# Mutating an antibody Fv against a Psychrobacter peptidase

The surface this antibody covered on the Psychrobacter peptidase comprised two strands, a small loop and the start of a helix, rich in lysine and threonine. Every structure and outcome here was computed, so real binding may differ.

Target: MELLSVLATSTLLTLGATTSTLAFSATPTQNTQTQTAQTKVAQSTISIDHAINIAKRNAQGVVKSVEFDSDDNQYEVEFVSGTTNYEVELDAITGKIVKSKQKKLSTSDTQKYAPLTNAKVSLTQALKNANNTVKGQVTEAEFDTENGQPVYEVKIVKAGEKHKVYVDVNTGKVIKTKLD

Starting design: VH: EVQLQESGPSLVKPSQTLSLTCSVTGDSISNGYYSWIRKFPGNKLEYMGYIDVDGDTAYHPSLKSRISITRDTSKNQHYLQLSSVTTEDTATYYCANSLEDYWGEGTLVTVSA VL: DIVLTQSPATLSVTPGDSVSLSCRASQSISTYLHWYQQKSHESPRLLIKYASTLVSGIPSRFSGSGSGTDFTLSINSVETEDFGMYFCQQVLSNPDTFGGGTKLEIK

Co-folded model of the target and the binder:
């Protein structure tokens, strides 16, 4: 599941060389197999892990959520430190931080995120565990509570279908998967 | 480095509105929330309220009827207004940033006839 | 309102002494307590955030501990620049509240 890392190539290909020996098989195309659907990417986006690391420059505490916004080609990363929520937006291609905001959490939200502060498994590790279970493109992850259990909810697109993967924040085990 | 500076009148008459400005340099006030705190004679500190990145405010309940915190992001300033002041509002007024690790120098405001 | 009670009101010490300042909350605030120093004619200076996290640039002789209702600021080997007022602040519940302060003075 390293397709994204392959696409993150700095392949500045020199376009001038057309010396390829083309053994064109003018073979009649009797086996017209349709190609598989694939993501069209004009430029490589940085990985979610890299986006989180960049966002830490403008934040403190633990990662609460990350979301890739394909409409804007941006990541939005949120962190919690005590009573402060950090929101960092960055360009998914260049990694440049485009917005940073700090907001005071309400008393109820401060208490809601206390288990995240004490979590034994990072959101970054949870992304890896979720992707090992459902192989696809991670688009979003966030801390939440599932039936009183603190979890990371990871959204993965696999073969055009949206999957939710729930990862226990203390054991790192996938406890549930769900087609969205 | 973030720096904050309070400015405004040092003497206000009872029943008037106290108006103070906090000027911020070294960061945009669009990036965080900013607070007003005051210190009364006798070393009692009171957290008055804050304004956040969206312009939303939260106020100390006892001040809610007479306090207003506003901002002008183009000037990188935020403002405190406290109406109907009495001598009990005599205090040193401070502004502080989100993390409360940067405070202004404070400005003493005396309310007296 | 959550009341914070600081004790003692005044603590007289000789440089080199180690001291502990107490802050007690009227109800549990978990670890949502900050400590400040304020010297004469200066603004408050944040020392410790969230009960025990030392703020960058603050000397390591300062430390904080506690949770729930009982909190302690410790100064290991007091230096002459440490004399002044110390305040605690709870940041869990609106309105935020401060303790009445402890004056650390030279004996």
């Amino acid at each position: 599941m390293e397709l994204l890392s392959v696409l993150a190539t700095s392949t500045l290909l020199t376009l001038g060389a057309t010396t390829s020996t083309l053994a064109f098989s003018a073979t009649p195309t009797q086996n017209t197999q349709t190609q598989t659907a694939q993501t069209k990417v004009a430029q490589s986006t940085i990985s979610i892990d890299h986006a989180i690391n960049i966002a830490k420059r403008n934040a403190q505490g633990v990662v609460k959520s990350v979301e890739f916004d394909s409409d804007d080609n941006q990541y939005e990363v949120e962190f919690v430190s005590g009573t402060t929520n950090y929101e960092v937006e960055l360009d998914a291609i260049t990694g440049k931080i485009v917005k940073s905001k700090q907001k005071k959490l309400s008393t109820s939200d401060t208490q809601k995120y206390a288990p995240l502060t004490n979590a034994k498994v990072s959101l970054t590790q949870a992304l890896k565990n979720a992707n090992n279970t459902v192989k696809g493109q991670v688009t979003e992850a966030e801390f939440d509570t599932e039936n009183g259990q603190p979890v990371y909810e990871v959204k993965i697109v696999k073969a055009g279908e949206k999957h939710k993967v729930y990862v226990d924040v203390n054991t790192g085990k996938v406890i549930k998967t769900k087609l969205d | 480095e973030v720096q904050l500076q309070e400015s405004g009148p040092s003497l206000v008459k009872p029943s008037q509105t106290l108006s103070l400005t906090c000027s911020v340099t070294g960061d945009s006030i669009s990036n965080g929330y900013y607070s007003w705190i005051r210190k009364f004679p006798g070393n009692k500190l009171e957290y008055m309220g804050y304004i956040d990145v969206d312009g939303d405010t939260a106020y100390h309940p006892s001040l809610k009827s007479r306090i207003s915190i506003t901002r002008d992001t183009s000037k990188n300033q935020h403002y405190l207004q406290l109406s109907s002041v009495t001598t009990e509002d005599t205090a040193t007024y401070y502004c502080a940033n989100s993390l409360e690790d940067y405070w202004g120098e404070g400005t003493l405001v005396t309310v007296s006839a | 309102d959550i009341v914070l009670t600081q004790s003692p009101a005044t603590l007289s010490v000789t440089p080199g002494d180690s001291v502990s300042l107490s802050c007690r909350a009227s109800q549990s605030i978990s670890t949502y307590l900050h400590w400040y120093q304020q010297k004469s004619h200066e603004s408050p200076r944040l020392l410790i955030k969230y009960a025990s996290t030392l703020v960058s640039g603050i000397p390591s002789r300062f430390s904080g501990s506690g949770s729930g209702t009982d909190f302690t600021l410790s100064i290991n080997s007091v230096e002459t620049e440490d004399f002044g007022m110390y305040f605690c602040q709870q940041v869990l519940s609106n309105p935020d509240t401060f303790g009445g302060g402890t004056k650390l003075e030279i004996k």

H: and L: mark the antibody's heavy and light chains, and unprefixed residues belong to the target. Numbering is sequential along each chain. Each mutant was built on, and compared with, the best design so far, called the baseline.

## 1. H:Tyr33 and H:Tyr50

The first mutant changed H:tyrosine 33 to tryptophan in CDR-H1 and H:tyrosine 50 to phenylalanine in CDR-H2. Both tyrosines had rested against Lys104, and H:Tyr33 also against Lys103.

Modeling suggested that the binder gained affinity, and this became the baseline. H:Trp33 kept both lysines and added Thr84 and Gln102, while H:Phe50 stayed on Lys104 and H:Val53 lost Lys103. The larger ring may have helped by covering more surface, though neither mutation was tested alone.

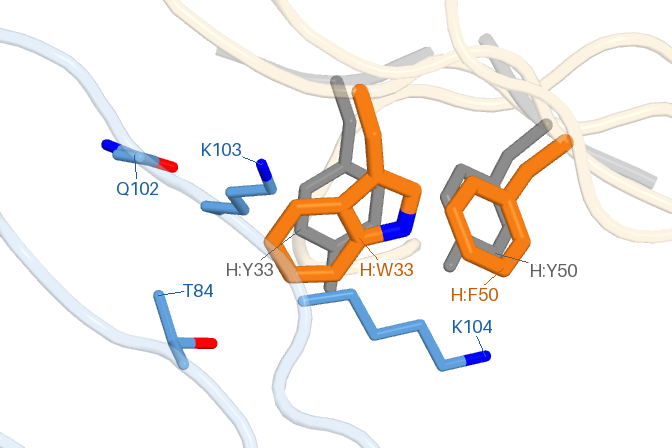
H:Trp33 and H:Phe50 near Thr84, Gln102, Lys103 and Lys104, with old side chains gray, new ones orange and target residues blue. Dashes in these pictures mark polar contacts in a single prediction; the text goes by what most predictions agree on, which may be fewer bonds.

## 2. H:Ser98 and L:Asn94

Next came H:serine 98 to alanine in CDR-H3 and L:asparagine 94 to arginine in CDR-L3. The serine had grazed Gln102, and the asparagine had made a backbone hydrogen bond to Thr107.

Put simply, the pair was predicted to stick far less tightly. No reliable pose emerged. Arginine near Lys104 could have brought like charges together, but the lost serine hydroxyl was also a suspect.

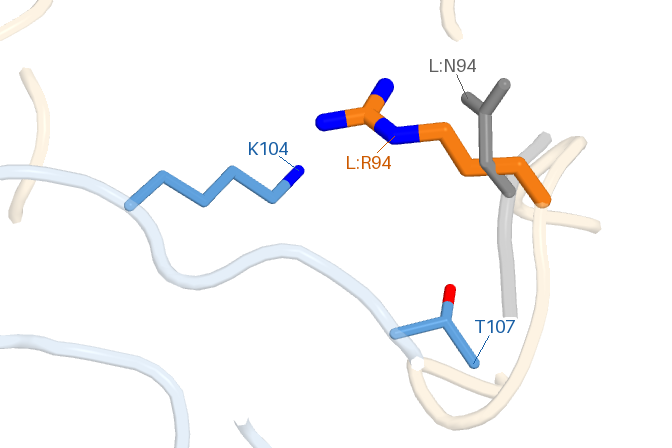
L:Arg94 near Lys104 and Thr107, overlaid on the baseline pose.

## 3. H:Trp33 and H:Ser98

This mutant combined H:tryptophan 33 to tyrosine with H:serine 98 to glycine. The tryptophan had spanned Thr84 and Gln102 through Lys104, while the serine had brushed Gln102.

My short summary of the prediction would be "far worse". The antibody could not be placed with confidence. Tyrosine had been compatible with the starting pose, so I suspected that glycine loosened CDR-H3.

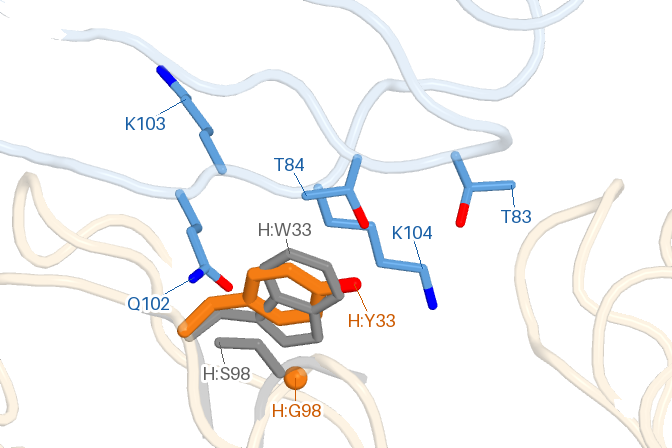
H:Tyr33 and H:Gly98 with Thr84, Gln102, Lys103 and Lys104.

## 4. H:Trp33 and H:Glu100

Here H:tryptophan 33 to tyrosine was paired with H:glutamate 100 to glycine in CDR-H3. Unlike the widely packed tryptophan, the glutamate had no stable target contact.

Against the baseline, the computed verdict was worse. H:Tyr33 held Lys103 and Lys104 but gave up Thr84 and Gln102. H:Asp52 gained packing on Lys103, and H:Gly100 made no lasting contact. Reduced coverage may have cost something, and the surviving pose suggested that H:Gly98 had been the bigger problem in mutant 3.

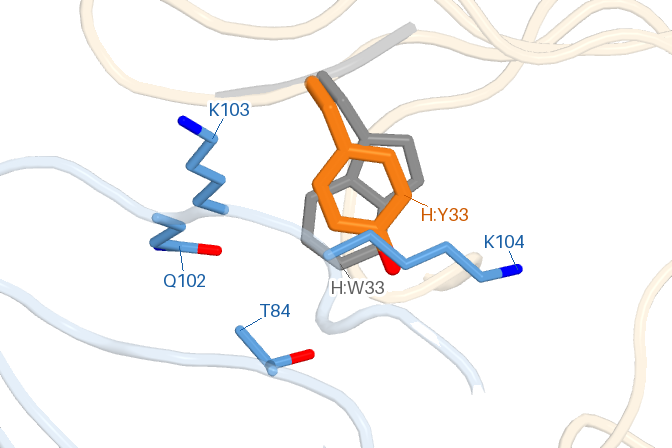
H:Tyr33 beside Thr84, Gln102, Lys103 and Lys104.

## 5. H:Ser30, L:Tyr50 and L:Ser93

The mutations were H:serine 30 to asparagine, L:tyrosine 50 to tryptophan and L:serine 93 to aspartate. The serines had skimmed Lys101 and Thr107, respectively. L:Tyr50, in CDR-L2, had packed against Gly82 and hydrogen-bonded to Thr83, including its backbone.

Modeling suggested a large loss of affinity, with no trustworthy pose. Tryptophan lacks tyrosine's hydroxyl and may have fitted this loop poorly, though the other mutations shared suspicion.

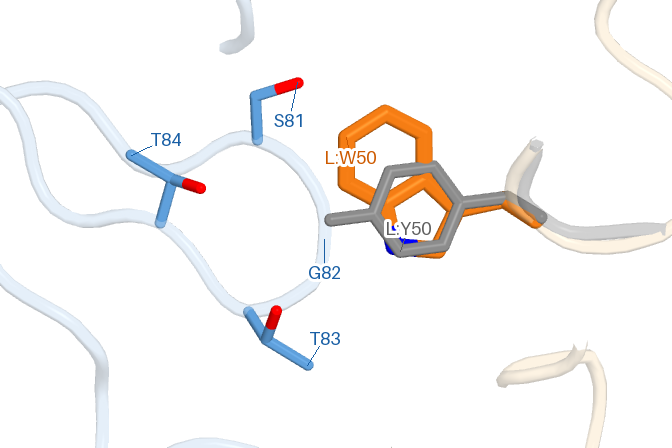
L:Trp50 overlaid on the baseline pose beside Ser81, Gly82, Thr83 and Thr84.

## 6. H:Asn31 and L:Leu92

This mutant carried H:asparagine 31 to arginine in CDR-H1 and L:leucine 92 to aspartate in CDR-L3. The asparagine had bonded backbone to backbone with Gln102. The leucine had touched Thr110 and made a backbone hydrogen bond to Thr107.

In plain terms, the expected grip was much weaker. The pose became uncertain. Backbone bonds can survive substitution, so the new charges were plausible culprits: arginine near Lys101, or aspartate replacing a nonpolar contact.

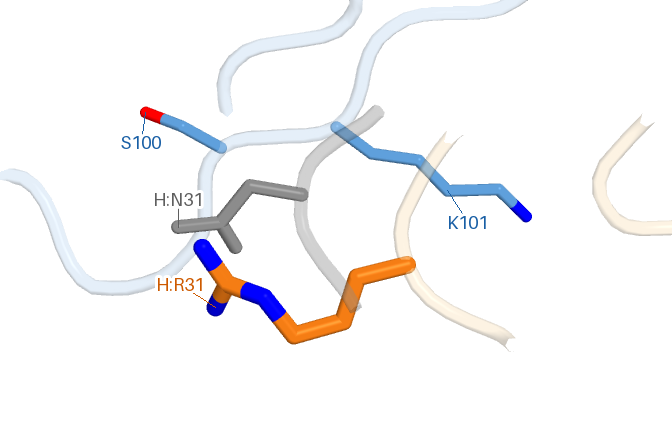
H:Arg31 near Ser100 and Lys101.

## 7. H:Ser98 and L:Asn94

The mutations were H:serine 98 to proline and L:asparagine 94 to methionine, at the light Gln102 contact and the Thr107 backbone bond.

If I had to sum up the prediction, it would be "much worse". No convincing complex formed. Proline may have distorted CDR-H3, or methionine may have suited its polar surroundings badly.

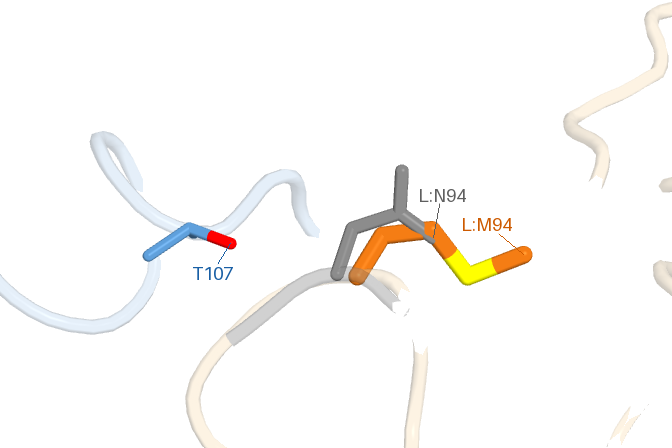
L:Met94 near Thr107, overlaid on the baseline pose.

## 8. H:Leu99 and L:Tyr32

This mutant joined H:leucine 99 to phenylalanine in CDR-H3 with L:tyrosine 32 to histidine in CDR-L1. The leucine had only brushed Thr84, Tyr86 and Gln102, while the tyrosine had lain against Gly82, Thr83 and Thr110.

The computed comparison put it far below the baseline, without a dependable pose. Phenylalanine may have crowded a polar patch, or histidine covered too little of the loop and helix.

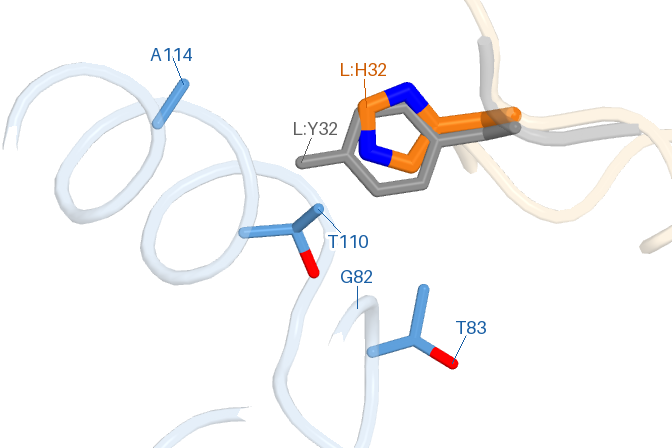
L:His32 overlaid on the baseline pose near Gly82, Thr83, Thr110 and Ala114.

## 9. H:Phe50, H:Leu99 and L:Asn94

The mutations were H:phenylalanine 50 to tyrosine, H:leucine 99 to asparagine and L:asparagine 94 to aspartate. The old residues had respectively packed against Lys104, grazed the patch around Thr84 and bonded to Thr107.

Modeling suggested that affinity rose, and all three were carried forward. H:Asn99 hydrogen-bonded to Thr84 and Gln102, while the other two kept their predecessors' contacts. An amide probably suited those polar partners better than leucine, although its contribution was not isolated.

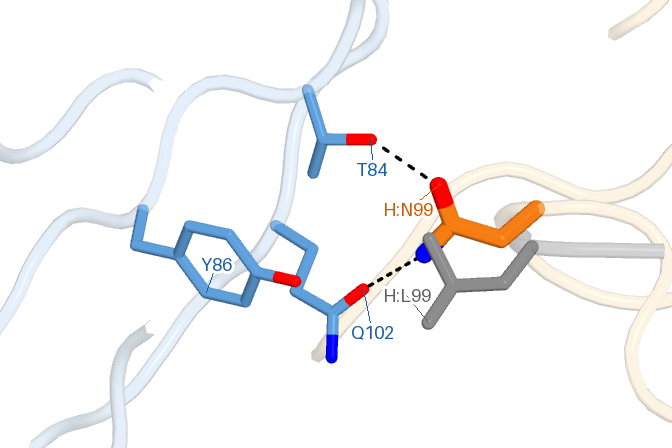
H:Asn99 with Thr84, Tyr86 and Gln102.

## 10. H:Asp52 and L:Tyr32

Next were H:aspartate 52 to glutamate in CDR-H2 and L:tyrosine 32 to tryptophan. The aspartate had formed a salt bridge with Lys103, and the tyrosine had covered Gly82, Thr83 and Thr110.

Simply put, this binder was predicted to hold on far less well. Its placement was unreliable. Both mutations kept the general chemistry but added size, so fit may have been the problem.

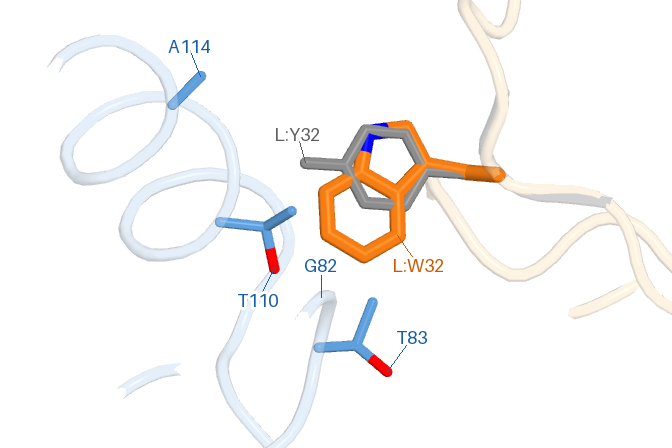
L:Trp32 overlaid on the baseline pose near Gly82, Thr83, Thr110 and Ala114.

## 11. H:Gly32 and H:Val53

This mutant changed H:glycine 32 to serine in CDR-H1 and H:valine 53 to proline in CDR-H2. The glycine had skimmed Gln102, and the valine had rested on Lys101.

In a word, the prediction was "better", making this the baseline. H:Pro53 lay along Lys101, Gln102 and Lys103, while H:Ser32 still only grazed Gln102. H:Asp54 gained a salt bridge to Lys101 and H:Ser98 a hydrogen bond to Gln102, though H:Asp52 lost its bridge to Lys103. Both mutations restrict backbone freedom, which may have settled the loops against the strand.

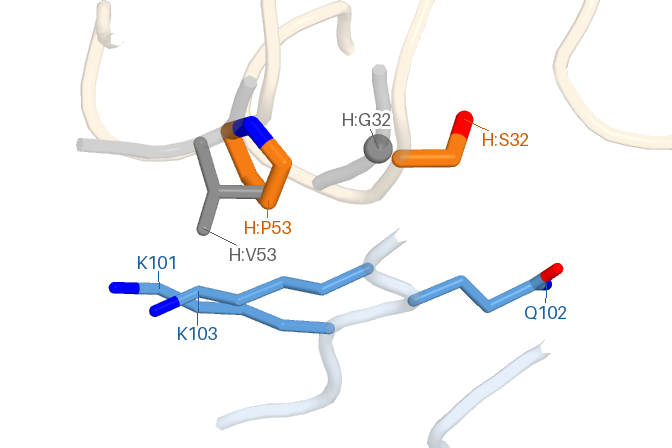
H:Pro53 and H:Ser32 beside Lys101, Gln102 and Lys103.

## 12. H:Ser30 and H:Glu100

The mutations were H:serine 30 to threonine and H:glutamate 100 to asparagine. The serine had lightly touched Lys101, and the glutamate had no persistent partner.

The computed result beat the baseline and replaced it. The contacts stayed the same, so they did not explain the gain.

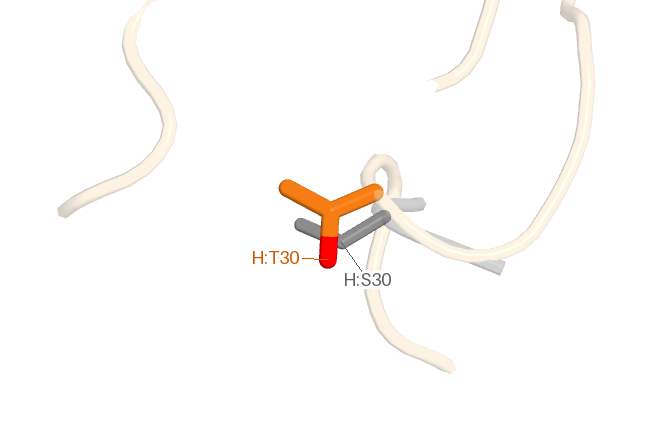
H:Thr30, with no target residue near enough to draw.

## 13. H:Asn31, H:Asp52, H:Asp54 and L:Tyr50

This mutant combined H:asparagine 31 to glycine, H:aspartate 52 to serine, H:aspartate 54 to glycine and L:tyrosine 50 to tryptophan. H:Asn31 had bonded to the Gln102 backbone, H:Asp52 had brushed Lys103, H:Asp54 had bridged Lys101 and Lys103, and L:Tyr50 had held Gly82 and Thr83.

Modeling suggested a steep drop in affinity, with no credible pose. Removing two acids facing lysines was a likely cause, but L:Trp50 had also accompanied a lost pose in mutant 5.

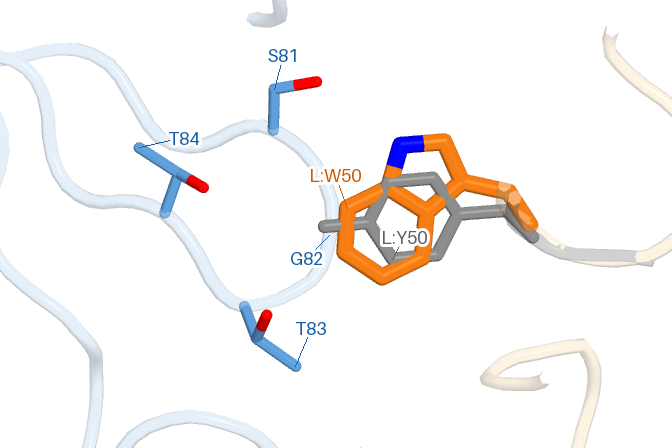
L:Trp50 overlaid on the baseline pose near Ser81, Gly82, Thr83 and Thr84.

## 14. H:Trp33, H:Ala58, H:Ser98 and H:Asp101

The mutations were H:tryptophan 33 to tyrosine, H:alanine 58 to tyrosine, H:serine 98 to leucine and H:aspartate 101 to glycine. The tryptophan had covered Thr84 and Gln102 through Lys104, and the serine had hydrogen-bonded to Gln102. The other two had no steady contacts.

Put simply, the binder was predicted to stick more tightly, and all four were kept. H:Tyr33 packed against Lys103 and Lys104 and bonded backbone to backbone with Gln102. The other new residues made no stable contacts, but H:Ser32 gained a hydrogen bond to Gln102 and H:Asn99 packed against Thr84. The loops may have reseated. Evidently neither H:Trp33 nor the H:Ser98 hydroxyl was indispensable in this setting.

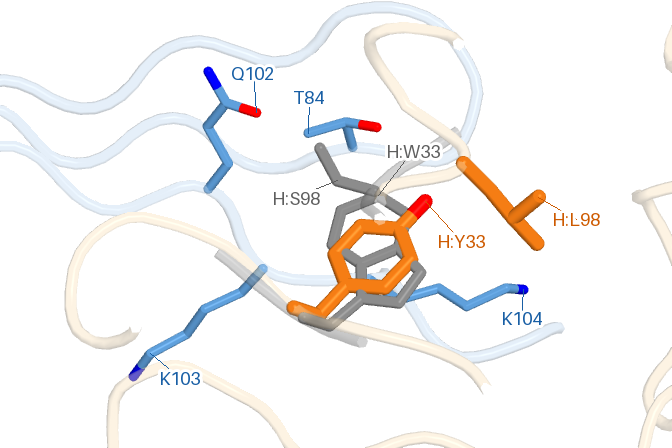
H:Tyr33 and H:Leu98 with Thr84, Gln102, Lys103 and Lys104.

## What the predictions favored

Mutant 14 was the best overall, with a confidently modeled interface and predicted binding far better than the start.

Final design: VH: EVQLQESGPSLVKPSQTLSLTCSVTGDSITNSYYSWIRKFPGNKLEYMGYIDPDGDTYYHPSLKSRISITRDTSKNQHYLQLSSVTTEDTATYYCANLNNGYWGEGTLVTVSA VL: DIVLTQSPATLSVTPGDSVSLSCRASQSISTYLHWYQQKSHESPRLLIKYASTLVSGIPSRFSGSGSGTDFTLSINSVETEDFGMYFCQQVLSDPDTFGGGTKLEIK

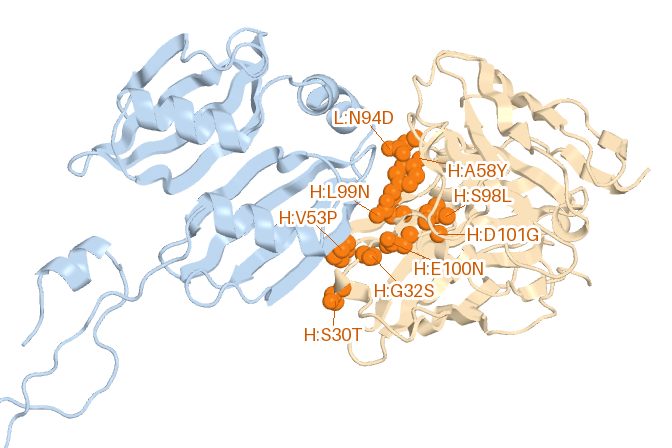
The final complex, with the target pale blue, the binder pale orange and side chains differing from the start as orange spheres.

The predictions favored a binder that met the lysine-rich strand with acids and rings. H:Asp54 paired with Lys101 and Lys103, while L:Asp94 and L:Asp96 paired with Lys104. Aromatics at H:33 and H:50, along with H:Pro53, supplied packing.

Gln102 was the hydrogen-bonding hub, engaging the backbones of H:Asn31 and H:Tyr33 as well as the small polar residues H:Ser32, H:Asn99 and H:Asn100. H:Asn99 also bonded to Thr84 and Tyr86, and H:Thr30 to Lys99. On the light chain, L:Tyr32 and L:Tyr50 held the Gly82–Thr83 loop, while L:Leu92 and L:Asp94 made backbone bonds to Thr107.

All mutations came in groups, so the warnings remained tentative. The predictions argued against replacing either of those light-chain tyrosines, adding arginine near the lysines, stripping the CDR-H2 acids, or putting alanine, glycine or proline at H:98.